The surface this nanobody covers is mostly helical, a mix of hydrophobic and charged side chains bordered by loops near the ends of the chain. It belongs to an LTXXQ motif family protein from Noviherbaspirillum humi, and the sequence may represent just one domain. All structures and outcomes here come from a predictive model, so real binding could differ.

Target: MHPVFRALHVSDMQREQIQNIGRNQAARLNDLYRTLASAKTALAALTRNGQFHDTQAKPHTDRLGAAMAEIALVRARSESEVIALLTPQQRQRLDQLRRQGTLDPATSIE

Starting nanobody: DVQLQASGGGSVQAGGSLRLSCVASQNILLFFSMGWYRQVPGSQRERVALINDFTTAYAGSVEGRFTISRDNAKNSIYLQMNNLKPEDSAVYYCRAYFLLYYWGQGTQVTVSS

Predicted starting complex, target first:
């Protein structure tokens, strides 16, 4: 059992549900990463050739921005779904651990 | 259980290269961010490199020499370390974030003159 889930005393059912949330998001995130990488590559190609025009770049910046926004949404939704599976006591414990740092405390860095 | 296993450390001459690997037991897409840290005895762990959904970041002391990468299919991140210097000698740790931070066990890197 992962240390944070042991510290929160998550049940076997909660653990399976969290794994399901992770699996459900994985295919979507992989698609978004491919879009993100493709858009970045296309923009780099326009810059490298010295033929940068906003009209040619716009489709790529549009899909780059849309992919970034969707990644953020998927992440926020998944985290919220995991937290919703926790009991009030588990949420309180999570808040305590966050104020005290990680389960394996180390110097915070940027 | 989520477990981060770091490997690829060893001894190398100054100017040499090493590649560290960190394998997660679960899909690494669950983690919002991952990174590499290092520690010498008597000092705090310092961030070497970070990778998240959008960007990578590096400590100034390793910029241009180290490269972090992620391979989602292998549930792994890597640290390619080039032009190694004696001051890069340390225990290197993999770290991940989801709800809280998770640390892997360290791998020793020793760079001799």
């Amino acid at each position: 059992m992962h240390p944070v889930f042991r510290a929160l005393h998550v049940s076997d059912m909660q653990r399976e549900q969290i794994q399901n949330i992770g699996r459900n998001q994985a295919a979507r995130l992989n698609d978004l990463y491919r879009t993100l990488a493709s858009a970045k590559t296309a923009l780099a190609a326009l810059t490298r050739n010295g033929q940068f025009h906003d009209t040619q770049a716009k489709p790529h910046t549009d899909r780059l921005g849309a992919a970034m926004a969707e990644i953020a949404l998927v992440r926020a939704r998944s985290e919220s779904e995991v937290i919703a599976l926790l009991t009030p006591q588990q949420r309180q414990r999570l808040d305590q651990l966050r104020r005290q740092g990680t389960l394996d405390p180390a110097t915070s860095i940027e | 259980d989520v477990q981060l296993q770091a490997s690829g450390g060893g001894s190398v001459q100054a100017g040499g290269s090493l590649r560290l690997s960190c394998v997660a037991s679960q899909n690494i897409l669950l983690f919002f961010s991952m990174g590499w840290y290092r520690q010498v005895p008597g000092s705090q762990r310092e961030r070497v490199a970070l990778i998240n959904d959008f960007t990578t970041a590096y400590a100034g002391s390793v910029e241009g020499r180290f490269t972090i990468s992620r391979d989602n299919a292998k549930n792994s991140i890597y640290l390619q370390m080039n032009n190694l210097k004696p001051e890069d000698s340390a225990v290197y740790y993999c770290r991940a974030y989801f709800l809280l931070y998770y640390w892997g066990q360290g791998t020793q890197v020793t760079v001799s003159s």

Residues are numbered sequentially along each chain, not by an antibody scheme. Each variant is compared with the working design, the best one up to that point.

## Leucine at 53

Problem: Asp53, in the binder's CDR2, forms a salt bridge with target Arg75, hydrogen-bonds to Tyr33 and lies against Tyr33 and Ile71. What does p.Asp53Leu do?

Solution: It is predicted to weaken binding and is dropped. The model finds no reliable placement for the variant. Leucine can make neither the salt bridge nor the hydrogen bond, which probably accounts for the loss.

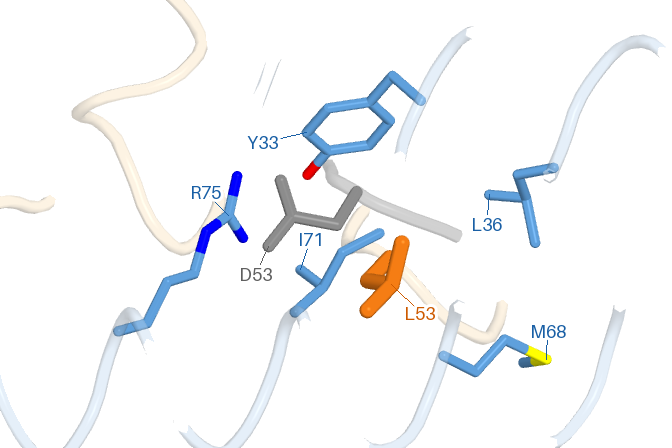
The p.Asp53Leu change, with the old side chain in gray, the new one in orange and target residues, including Tyr33, Ile71 and Arg75, in blue. In every panel, a dashed line is a polar contact in that particular model; the text follows the consensus of the predictions, so the two can differ.

## Lysine at 32

Problem: Phe32 in CDR1 rests against target Arg75. How does p.Phe32Lys fare?

Solution: This variant outperforms in silico and becomes the working design. Lysine still touches Arg75 and also reaches target Glu110, hydrogen-bonding to its backbone. The binder settles differently, with its Asp53 now against Arg75 and its Leu99 against target Val4. Shedding the bulky ring may matter as much as any bond the lysine makes.

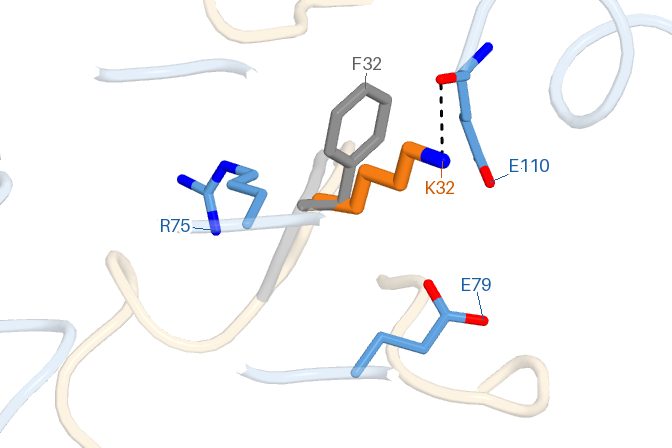
The p.Phe32Lys change with target Arg75, Glu79 and Glu110.

## Tryptophan at 54

Problem: Phe54 in CDR2 covers target Met68 and Ile71. What comes of p.Phe54Trp?

Solution: Predicted binding is about the same, so Phe54 stays. Tryptophan keeps both contacts and adds target Ala72, but binder Asp53 no longer lies against target Tyr33. The gain and loss may cancel.

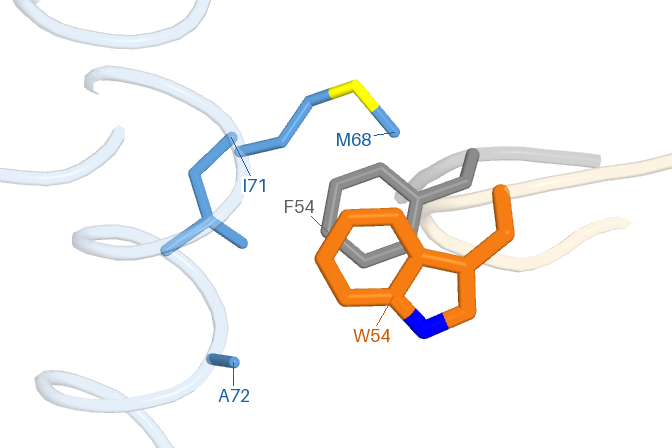
The p.Phe54Trp change with target Met68, Ile71 and Ala72.

## Tyrosine at 98

Problem: Phe98 in CDR3 leans on target His2. What is the effect of p.Phe98Tyr?

Solution: The change is predicted to improve binding and joins the working design. Tyrosine only grazes target His2, Ile18, Gly22, Gln25 and Val82, while the backbone of binder Leu30 gains a hydrogen bond to Gln25. A hydroxyl may suit these partly polar surroundings, but such light contacts offer no firm explanation.

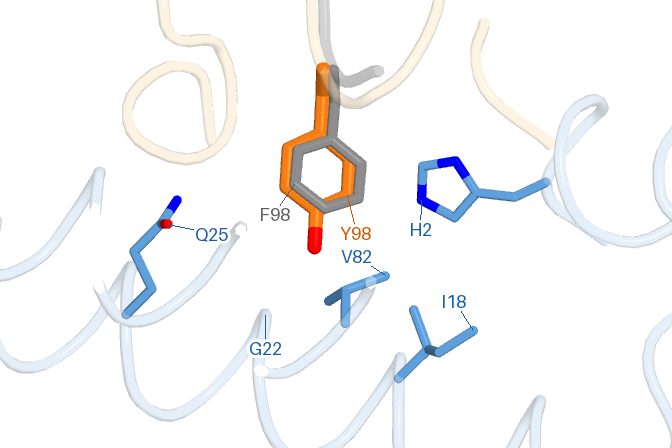
The p.Phe98Tyr change with target His2, Ile18, Gly22, Gln25 and Val82.

## Threonine at 102

Problem: Tyr102, at the end of CDR3, sits against target Pro3. Does p.Tyr102Thr make a difference?

Solution: Little changes in silico, and Tyr102 is kept. Threonine trades the Pro3 contact for a hydrogen bond to target His2. As the binder repositions, its Tyr98 meets target Phe5 and its Leu30 loses the bond to Gln25. The ring at 102 appears dispensable.

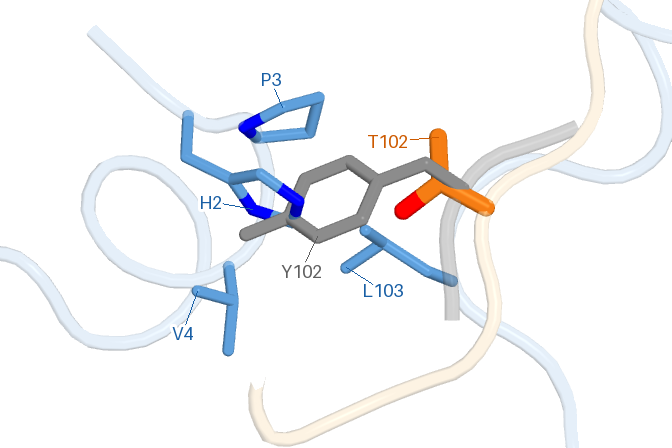
The p.Tyr102Thr change with target His2, Pro3 and Val4.

## Tyrosine at 54

Problem: With binder Phe54 still on target Met68 and Ile71, what does p.Phe54Tyr bring?

Solution: It is expected neither to help nor to hurt, and is not adopted. Tyrosine hydrogen-bonds to the backbone of target Met68 and Ala72 and stays against Met68, but leaves Ile71. As with tryptophan, one aromatic ring seems to serve about as well as another.

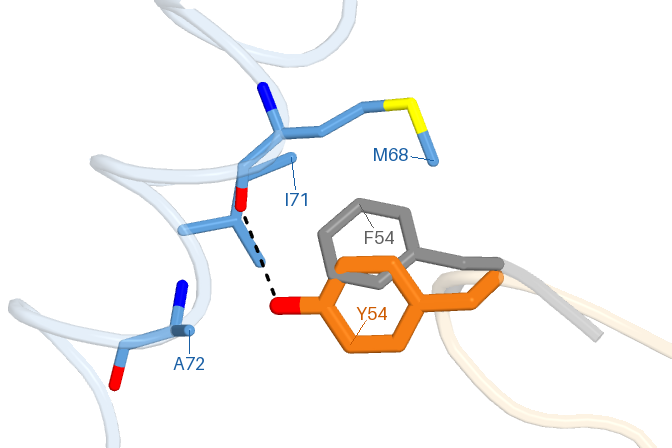
The p.Phe54Tyr change with target Met68, Ile71 and Ala72.

## Tryptophan at 102

Problem: Binder Tyr102 contacts target Pro3. How does p.Tyr102Trp compare?

Solution: The two are roughly level in silico, so the working design stands. Tryptophan also rests on Pro3. The binding position shifts, adding a backbone hydrogen bond between binder Val2 and target Met1 but breaking the one from binder Leu30 to target Gln25. Size seems to matter little here.

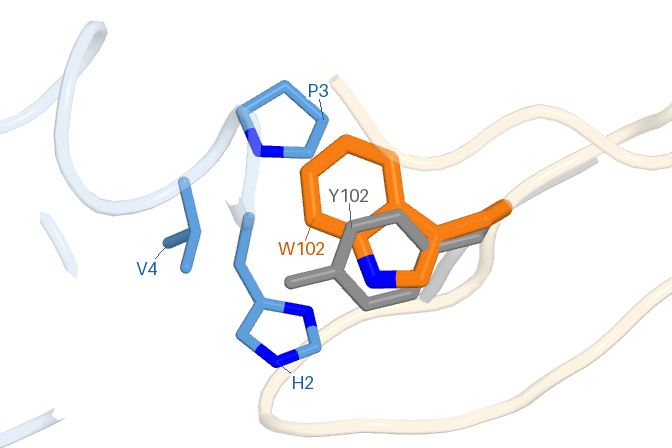
The p.Tyr102Trp change with target His2, Pro3 and Val4.

## Arginine at 99

Problem: Leu99 in CDR3 nestles against target Val4 and Val82, and its backbone hydrogen-bonds to Arg98. What follows from p.Leu99Arg?

Solution: It is predicted to impair binding severely and is discarded. No dependable complex emerges. A long, positively charged side chain is probably a poor match for two valines, especially with a target arginine nearby.

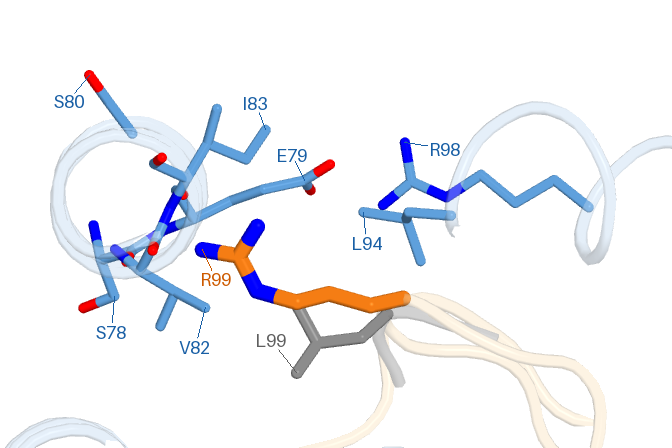
The p.Leu99Arg variant laid onto the earlier design's pose, with target residues including Glu79, Val82, Ile83 and Arg98.

## Glutamine at 31

Problem: Phe31 in CDR1 engages target Arg75 only through a backbone hydrogen bond. What happens with p.Phe31Gln?

Solution: The change is predicted to boost binding, and the working design takes it on. Glutamine itself hardly meets Arg75. The binder shifts so that its framework Gln3 rests on target His2 and Pro3, and its Leu30 lies against target Gln25 instead of hydrogen-bonding to it. Replacing an apparently idle hydrophobic ring may let the binder seat better, though the effect would be indirect.

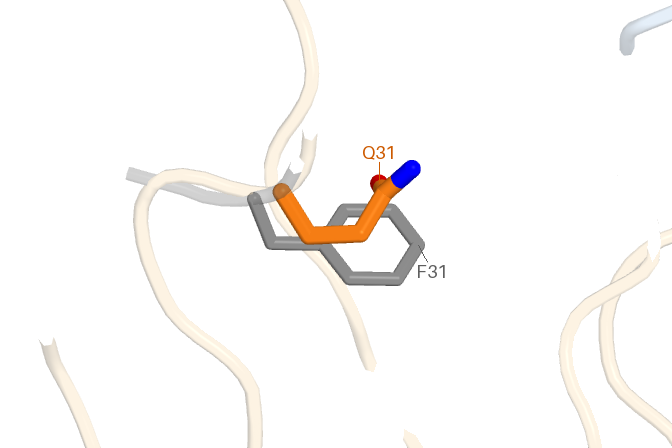
The p.Phe31Gln change, with no target residue close enough to be drawn.

## Arginine at 102

Problem: Binder Tyr102 now hydrogen-bonds to target His2 and lies against His2 and Pro3. Where does p.Tyr102Arg lead?

Solution: This variant underperforms in silico and is set aside. Arginine makes the same contacts, but the binder moves: despite new contacts elsewhere, its Gln3 leaves target His2 and its Leu99 leaves Val82. Since uncharged threonine and tryptophan are tolerated, the positive charge may be responsible.

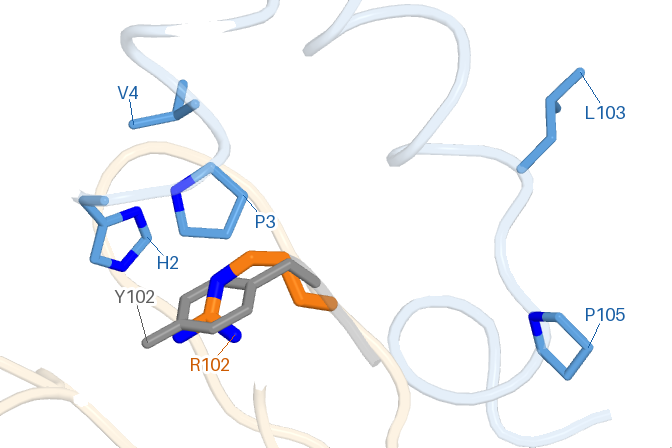
The p.Tyr102Arg change with target His2, Pro3, Val4 and Pro105.

## Proline at 32

Problem: In the working design, binder Lys32 now only brushes target Arg75. What does p.Lys32Pro do?

Solution: Predicted binding holds steady, and Lys32 remains. Proline rests against Arg75. Binder Arg95 and Tyr97 gain hydrogen bonds to target Thr102 and Glu79, respectively, while binder Arg70 loses its bond to target Tyr33. The tie suggests that lysine's charge is not essential.

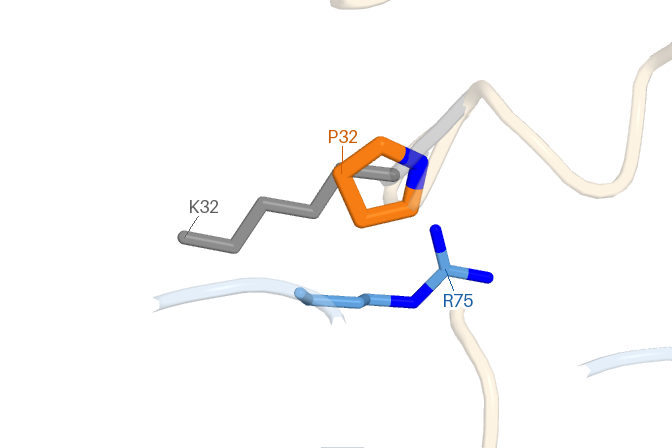
The p.Lys32Pro change with target Arg75.

## Glutamate at 100

Problem: Leu100 in CDR3 sits among target Val4, Leu94, Leu97 and Arg98. How does p.Leu100Glu perform?

Solution: It is expected to hurt greatly, so Leu100 stays. Of those four partners, glutamate keeps only Val4, and its backbone hydrogen-bonds to target His2 as the binder shifts. The likely problem is putting a carboxylate in a largely hydrophobic hollow, a cost the nearby Arg98 does not seem to offset.

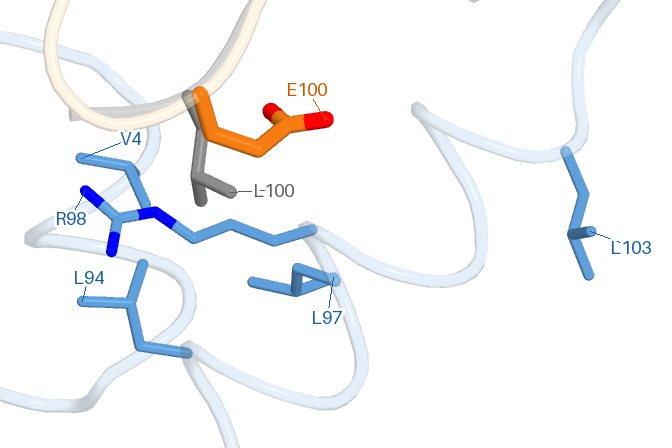
The p.Leu100Glu change with target Val4, Leu94, Leu97 and Arg98.

## Threonine at 101

Problem: Tyr101 in CDR3 has no consistent contact with the target. Does p.Tyr101Thr matter?

Solution: It is predicted to diminish binding and is not kept. Threonine just skims target Ser108. Elsewhere, binder Gln3 loses its contact with target His2, binder Gln26 its hydrogen bond to His2, and binder Leu99 its contact with Val82. The tyrosine may support the shape of CDR3, something its target contacts cannot show.

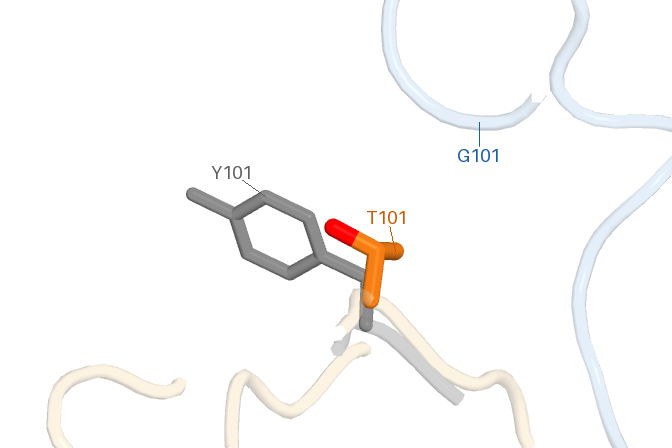
The p.Tyr101Thr change with target Gly101.

## Glutamate at 53

Problem: Binder Asp53 lies against target Tyr33, Ile71 and Arg75, with a hydrogen bond to Tyr33 and a salt bridge to Arg75. What is the result of p.Asp53Glu?

Solution: Glutamate underperforms in silico, leaving Asp53 in place. Both polar links survive, but the side chain no longer packs against Arg75, and binder Phe54 comes off Ile71. The extra methylene probably spoils a close fit. Taken with the leucine variant, this suggests that charge and length both count.

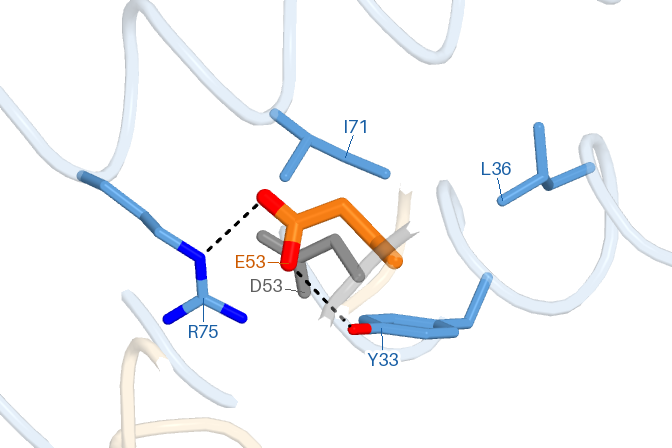
The p.Asp53Glu change with target Tyr33, Leu36, Ile71 and Arg75.

## Glutamine at 30

Problem: Leu30 in CDR1 lies on a target helix at Gly22, Gln25 and Ala26. What comes of p.Leu30Gln?

Solution: The change is predicted to weaken binding sharply and is rejected. Glutamine sits farther along the helix, touching target Ala26 and Leu29 and hydrogen-bonding to Asn30, while its backbone bonds to Arg75. The binder moves, and its Gln26 loses target His2. Small glycine and alanine residues probably leave a shallow nonpolar patch that leucine fills well, and the new polar links do not appear to replace that fit.

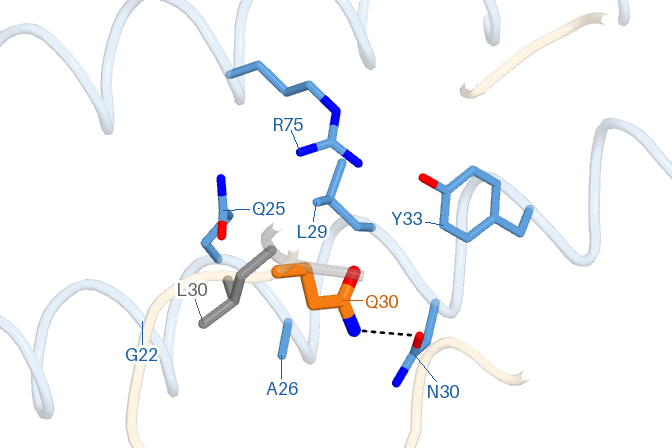
The p.Leu30Gln change with target Gly22, Gln25, Ala26, Leu29 and Asn30.

## Threonine at 26

Problem: Gln26 in CDR1 touches target His2 and hydrogen-bonds to it. How does p.Gln26Thr fare?

Solution: Predicted binding is essentially unchanged, and Gln26 is retained. The shorter threonine scarcely reaches His2, and binder Tyr98 also loses contact with it. These interactions at the end of the target's chain seem to contribute little on their own.

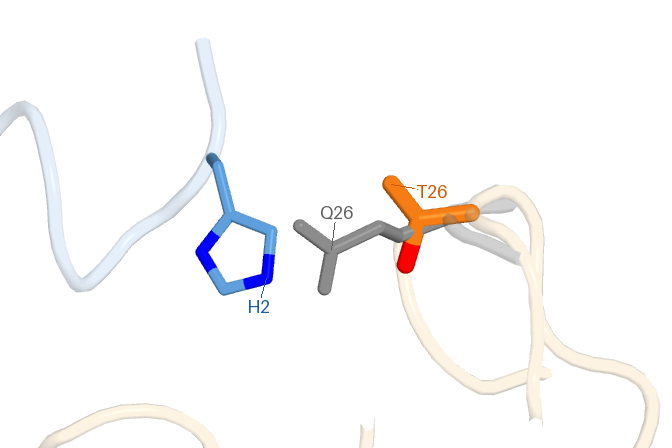
The p.Gln26Thr change with target His2.

## The best design

The best design carries p.Phe32Lys, p.Phe98Tyr and p.Phe31Gln. It far outperforms the starting nanobody in silico, and its interface is modelled with confidence.

Final nanobody: DVQLQASGGGSVQAGGSLRLSCVASQNILLQKSMGWYRQVPGSQRERVALINDFTTAYAGSVEGRFTISRDNAKNSIYLQMNNLKPEDSAVYYCRAYYLLYYWGQGTQVTVSS

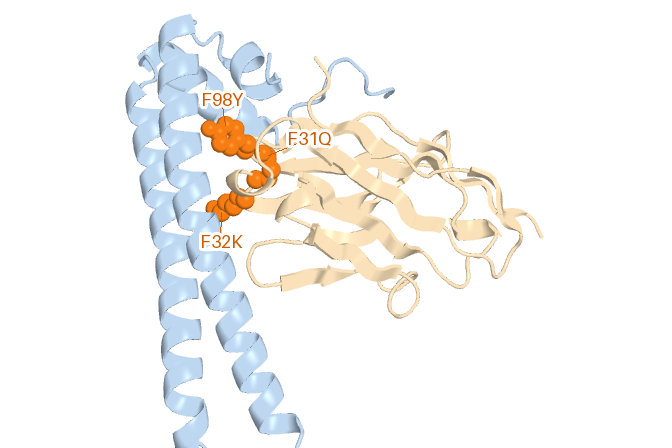
The whole final complex, with the target in pale blue, the binder in pale orange and the side chains that differ from the start as orange spheres.

## What this target wants

The predictions favor hydrophobic side chains, here leucines, at three binder positions: 30 against target Gly22, Gln25 and Ala26; 99 against Val4 and Val82; and 100 among Val4, Leu94, Leu97 and Arg98. They also favor a short acidic residue, aspartate, at binder position 53, where it links target Tyr33 and Arg75. Beside it, any of the three aromatics tried at 54 serves on the patch around target Met68.

Around these anchors, the model prefers glutamine to phenylalanine at binder position 31 and tyrosine to phenylalanine at 98. At 32, lysine does better than phenylalanine, and proline does about as well as lysine. Position 26 tolerates threonine, and 102 accepts uncharged residues both small and large.

The predictions argue against polar or charged replacements for the three leucines, a longer or nonpolar residue at 53, and arginine at 102. They also favor keeping binder Tyr101 over threonine, even though it makes no lasting contact with the target.